Reshaping a nanobody against TrmK

Our target is TrmK from Mycoplasmoides, the methyltransferase that modifies the N1 position of adenine 22 in tRNA. The site we are looking at is a largely hydrophobic patch of strands and helices, bordered by loops.

Here is the target sequence: MSKKINFICELIPKIEHNLIIDVGCDHGYLSIKLIENKQSKLVINIDNKKEPLNNAIQNVIRHNYQTQIINILNDGLKNLNQKINFCIPNPNYIVIAGIGTNAIIKILQNDNFSIKETNFILQSEGNINQLKNYLKTNNFEIKNEINKIIKERNFNFILMKKL

And here is our starting binder, a nanobody of 120 residues: EVQLVESGGGLVQPGGSLRLSCAASGFTSRIFYMAWFRQAPGKEREFVAESFVFESEPYGASVVGRFTMSRDDSKNTVYLQMNSLRAEDTAVYYCAALVFVGPREVETYWGQGTLVTVSS

Numbering runs sequentially along each chain, with no antibody scheme. The target's Leu42, Ile70, Ile72, Ile84 and Phe86 supply the greasy surface, with Asn18, Gln66 and Thr67 as polar neighbors. Every structure and binding effect we discuss comes from computation, and none has been measured.

We begin with Ile31Tyr/Ala96Pro/Phe100Trp. The binder's Ile31 and Ala96 only graze the target's Phe86 and Thr67 respectively, while Phe100, in CDR3, rests against the target's Leu42, Phe86 and Pro89. The predicted outcome, compared with the starting design, is a large loss. No reliable bound arrangement emerges. Tryptophan may be too bulky, or proline may distort the base of CDR3, but we cannot separate the effects.

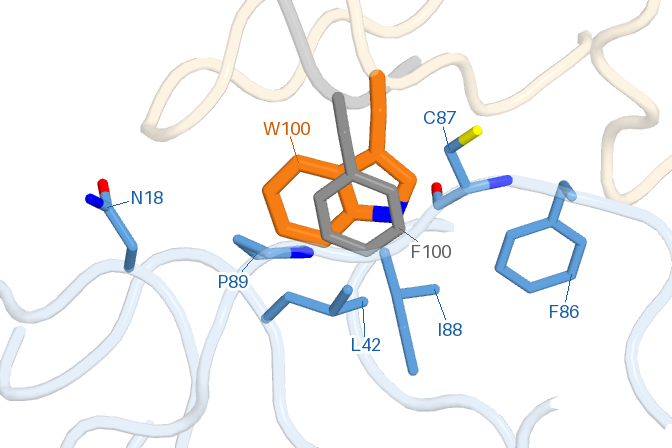
Phe100Trp near the target's Leu42, Phe86 and Pro89, with the old side chain gray, the new one orange and target residues blue. The close-ups each come from a single predicted structure, whose polar contacts are dashed; the text counts only contacts that most of the models share.

Back on the starting design, we try Glu57Pro in CDR2, where the glutamate has no lasting contact with the target. This candidate is predicted to bind far more tightly and becomes the best design so far. Proline makes no lasting contact either, but the interface shifts. Binder Phe52 reaches target Ile84, binder Arg104 meets target Leu19 and Asn92, and CDR3 gives up its backbone hydrogen bonds to target Asn18. Proline restricts the backbone, so it may favor a useful loop shape.

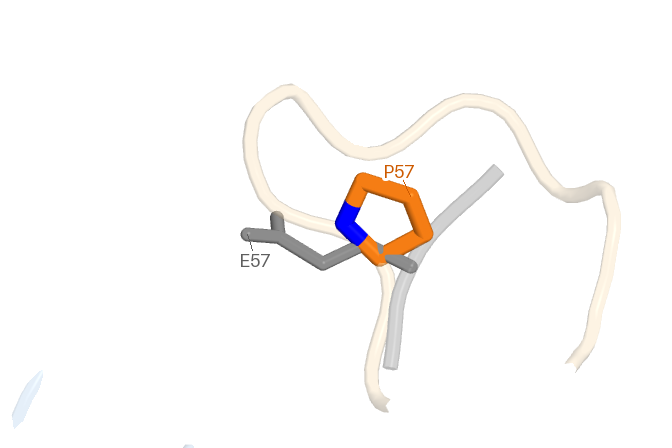
Glu57Pro, with no target residue near enough to draw.

Next comes Ile31Leu/Tyr33Asn, in CDR1. Ile31 brushes target Phe86, while Tyr33 lies against target Gln66, Thr67 and Ile70 and hydrogen-bonds to the Gln66 backbone. Introducing the pair sharply lowers predicted affinity, so we discard it. Leucine keeps the light contact, but asparagine scarcely reaches Gln66 and Ile70, and the hydrogen bond disappears. Losing the tyrosine is the likelier cause.

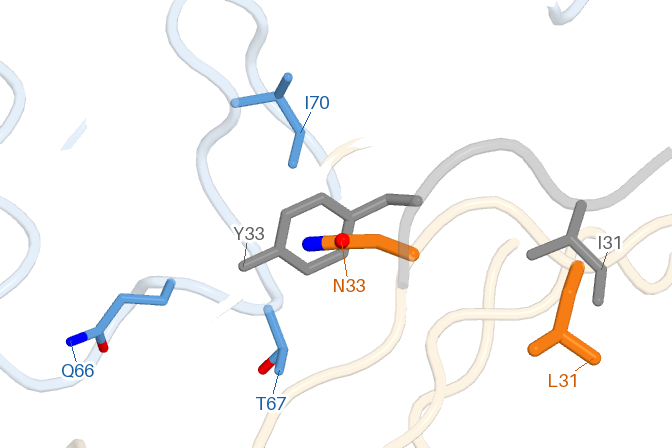
Tyr33Asn and Ile31Leu, with the target's Gln66, Thr67 and Ile70.

Now consider Phe54Tyr/Phe100His. Phe54 skims the target's Ile57 and Leu73, and Phe100 sits against its Leu19, Leu42, Phe86 and Pro89. With the best design so far as the baseline, computed affinity falls steeply. There is no dependable complex to inspect, though the more polar histidine plausibly suits those hydrophobic partners poorly.

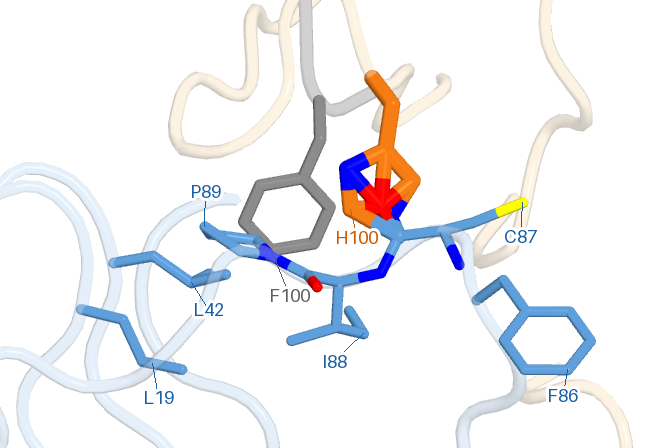
Phe100His, with the target's Leu19, Leu42, Phe86 and Pro89.

Glu55Gln removes the charge from a CDR2 residue with no persistent target contact. When it is modeled, the complex is strongly destabilized, and we keep glutamate. Yet the glutamine leans on target Ile72 and hydrogen-bonds to the backbone of target Leu73, while CDR3 trades some partners for others. These contacts do not explain the loss.

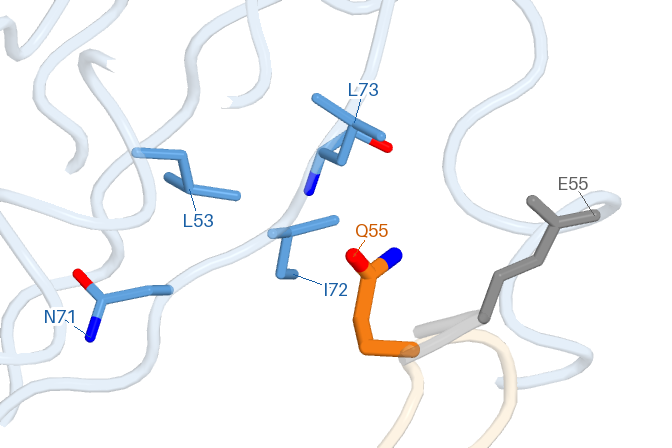
Glu55Gln, with the target's Asn71, Ile72 and Leu73.

We turn to Phe52Val/Val53Phe/Glu105Asp. Phe52 covers the target's Ile70, Ile72 and Ile84, Val53 has no regular partner, and Glu105 touches target His17. This candidate is predicted to bind much more weakly than the best design so far. Phe53 finds target Lys83 and Ile84, and Asp105 forms a salt bridge with target Lys41, but Val52 hardly reaches the surface. The new contacts may not repay the packing lost here and in CDR3.

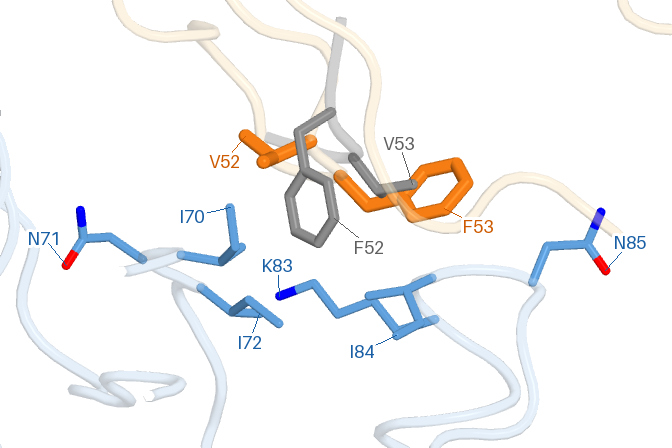
Phe52Val and Val53Phe, with the target's Ile70, Ile72, Lys83 and Ile84.

In Ser29Arg/Phe54Gly, we replace a serine with no settled contact and the ring that skims target Ile57 and Leu73. The predicted outcome is a wash, and the best design so far stands. Neither new residue engages the target, which suggests that the ring at 54 is dispensable.

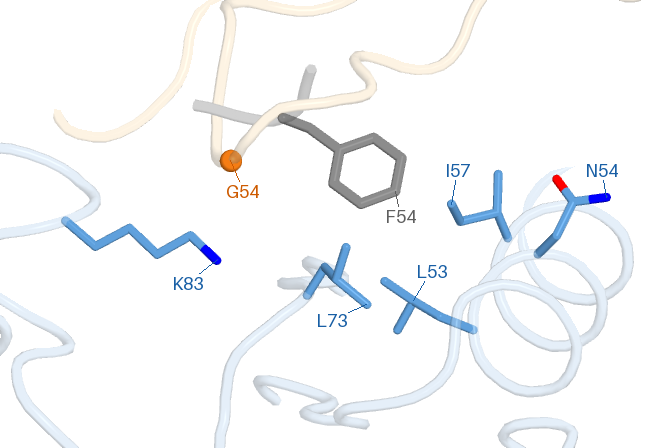
Phe54Gly, with the target's Ile57, Leu73 and Lys83.

Phe52Val/Phe54Gly/Pro58Thr lies entirely in CDR2. Phe52 covers target Ile70, Ile72 and Ile84, Phe54 skims target Ile57 and Leu73, and Pro58 rests on that same Ile57. The prediction is tighter binding, and we carry all three forward alongside Pro57. This time Val52 holds Ile70 and Ile72, while Gly54 and Thr58 touch only lightly. Binder Phe32 gains target Ile44 and Ile72, and binder Arg30 hydrogen-bonds to the target's Ile84 backbone. A slimmer CDR2 may let CDR1 settle closer. Notice that Phe52Val has now appeared in both a loss and a gain, so its companions probably matter.

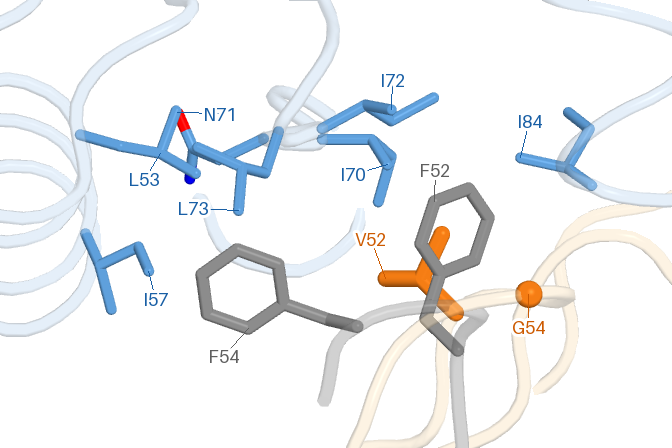
Phe52Val and Phe54Gly, with the target's Ile57, Ile70, Ile72 and Ile84.

On this new base we try Phe32Trp/Leu98Met/Arg104Thr. Phe32 nestles among the target's Ile44, Ile70, Ile72, Phe86 and Ile88. Leu98 contacts target Thr67 and Ile70, and the Arg104 backbone hydrogen-bonds to target Asn18. Introducing these substitutions greatly lowers expected affinity, and no trustworthy pose results. Tryptophan may overfill a snug pocket, although the other changes could contribute.

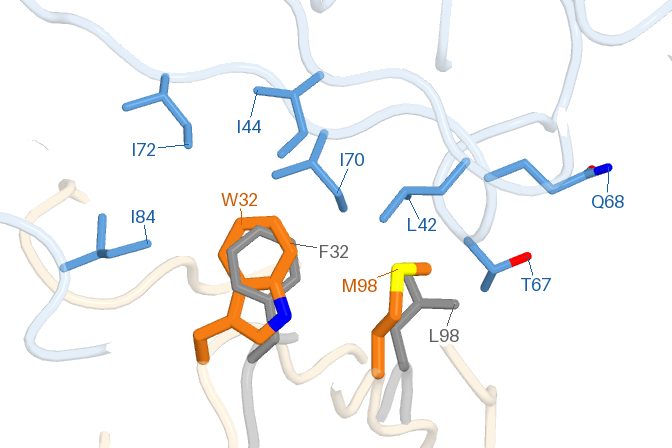
Phe32Trp and Leu98Met, with the target's Ile44, Thr67, Ile70 and Ile72.

Ile31Lys/Phe100Trp/Arg104Thr alters, in order, a glancing contact with target Phe86, the ring against target Leu42, Phe86 and Pro89, and the residue bonded to target Asn18. Relative to the best design so far, predicted affinity drops a long way. The binder cannot be placed with confidence. Phe100Trp and Arg104Thr both recur from earlier losses, so either is a suspect, as is the new charge.

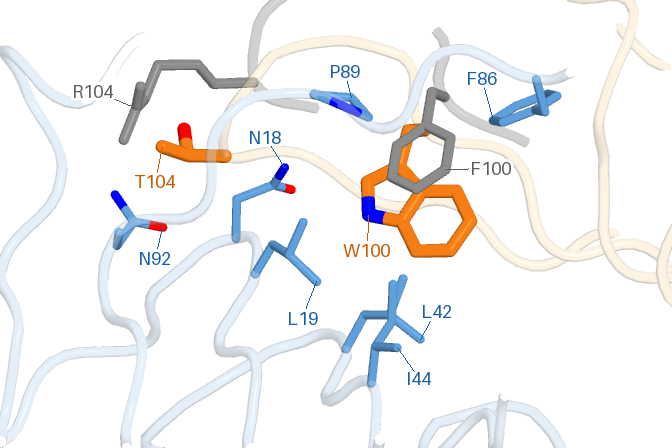
Phe100Trp and Arg104Thr laid onto the earlier design's pose, with the target's Asn18, Leu42, Phe86 and Pro89.

Now take Tyr33Phe/Leu98Tyr. Both old residues contact target Thr67 and Ile70, and Tyr33 also touches and hydrogen-bonds to target Gln66. The modeled complex is much less stable. Phe33 preserves the packing but lacks the hydroxyl for that bond, while Tyr98 trades Ile70 for target Leu42. The missing bond, the added bulk, or both could be responsible.

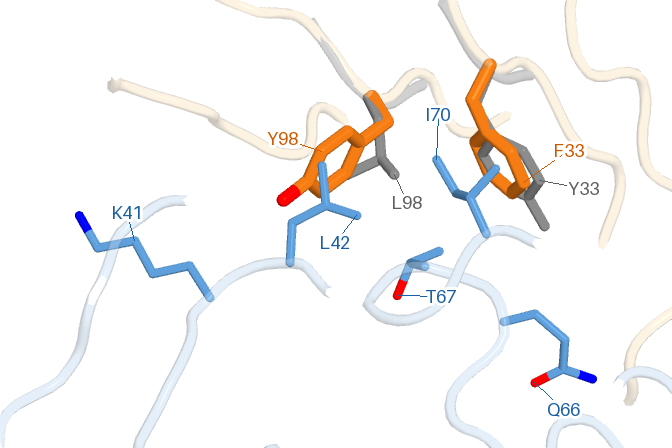
Tyr33Phe and Leu98Tyr, with the target's Leu42, Gln66, Thr67 and Ile70.

Tyr33Ile changes only that tyrosine, the partner of target Gln66, Thr67 and Ile70. This candidate is computed to bind far more weakly than the best design so far, and yields no convincing pose. Together with the asparagine and phenylalanine candidates, it suggests that this position needs both the ring's reach and its hydroxyl.

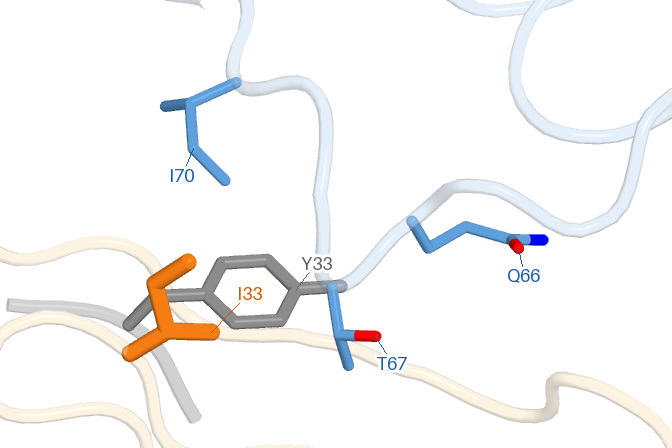
Tyr33Ile, with the target's Gln66, Thr67 and Ile70.

Next is Val52Met/Phe100Ser/Pro103Glu. Val52 sits on target Ile70 and Ile72, Phe100 sits on target Leu42, Phe86 and Pro89, and Pro103 just brushes Pro89. The predicted result is a heavy loss against the best design so far. We have no reliable contacts to read, but a small polar serine would probably leave the phenylalanine's hydrophobic partners uncovered.

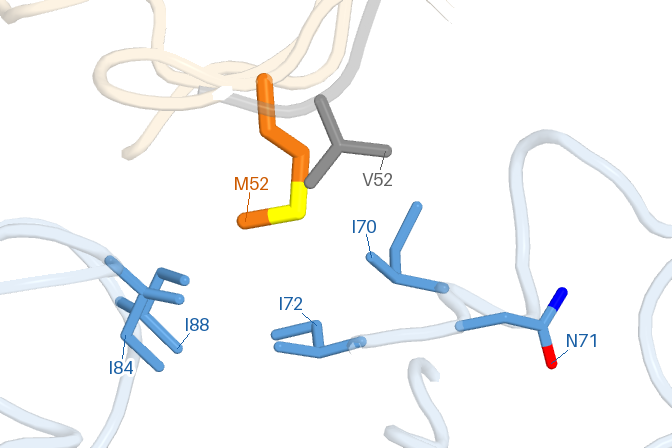
Val52Met, with the target's Ile70, Ile72 and Ile84.

We move to Glu55Gln/Leu98Thr. In the current design, Glu55 already touches target Ile72 and hydrogen-bonds to the target's Leu73 backbone, while Leu98 contacts target Thr67 and Ile70. This pair is predicted to bind more tightly, and we keep it. Gln55 retains its contacts and adds packing against Leu73. Thr98 meets target Leu42 and hydrogen-bonds to the backbone of Thr67, though binder Trp110 loses touch with that residue. Since Glu55Gln alone fared badly earlier, the gain may come from threonine, or from glutamine suiting the remodeled CDR2.

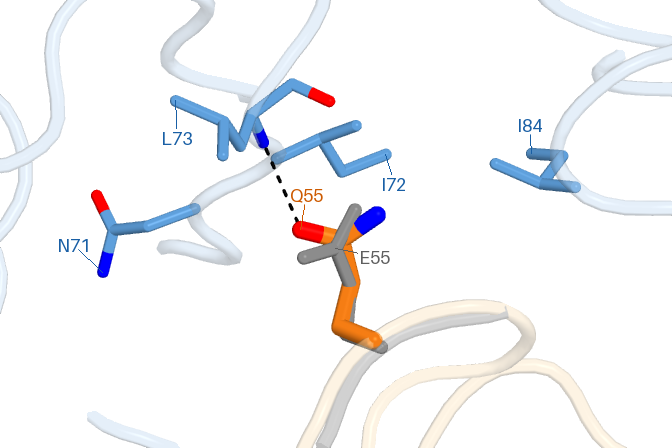
Glu55Gln, with the target's Ile72, Leu73 and Ile84.

From there we try Ser29Arg/Ile31Pro, where Ser29 has no stable partner and Ile31 grazes target Phe86. Introducing the pair leaves predicted affinity about the same, so it is not adopted. Pro31 still grazes Phe86, and Arg29 only brushes target Cys87 and Pro89. Both positions appear peripheral.

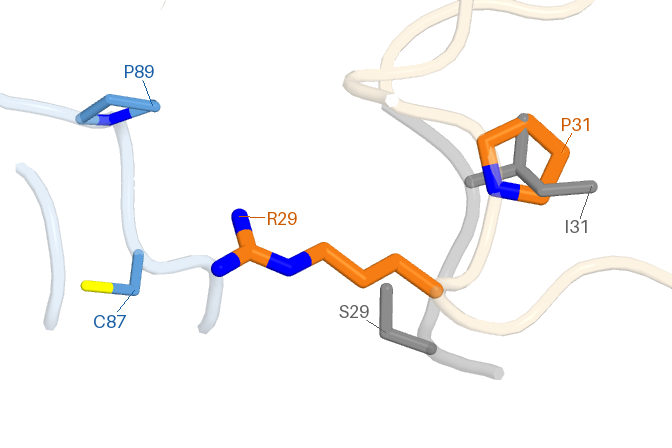
Ser29Arg and Ile31Pro, with the target's Cys87 and Pro89.

The best design overall therefore carries Phe52Val/Phe54Gly/Glu55Gln/Glu57Pro/Pro58Thr/Leu98Thr. It is predicted to bind far better than the start, with a confidently modeled interface.

Here is its sequence: EVQLVESGGGLVQPGGSLRLSCAASGFTSRIFYMAWFRQAPGKEREFVAESVVGQSPTYGASVVGRFTMSRDDSKNTVYLQMNSLRAEDTAVYYCAATVFVGPREVETYWGQGTLVTVSS

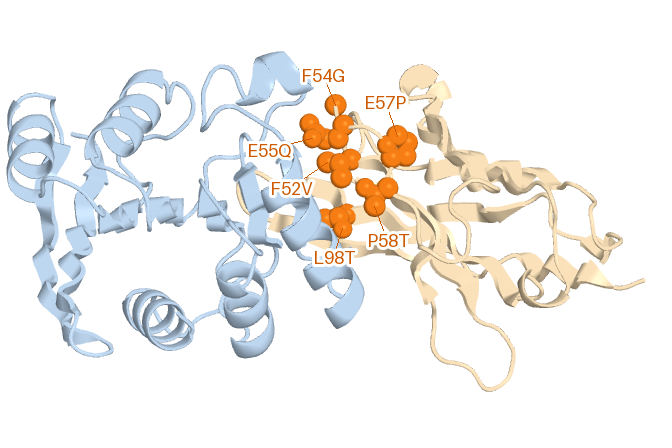
The whole final complex, with the target pale blue, the binder pale orange and side chains that differ from the start as orange spheres.

So what does this target want? The predictions favor phenylalanines at binder positions 32 and 100 against the hydrophobic patch, though neither was changed in isolation, and tyrosine at 33 for packing and hydrogen bonding at target Gln66. Around these, they favor polar side chains that reach the target's backbone: Arg30 to Ile84 and Asn85, Gln55 to Leu73, and Thr98 to Thr67, the last two adopted as a pair. In CDR2 they favor proline at 57, along with the compact combination of Val52, Gly54 and Thr58. They argue against replacing Tyr33 and, less directly, against tryptophan at 32 or 100, polar residues at 100, and added bulk at 98.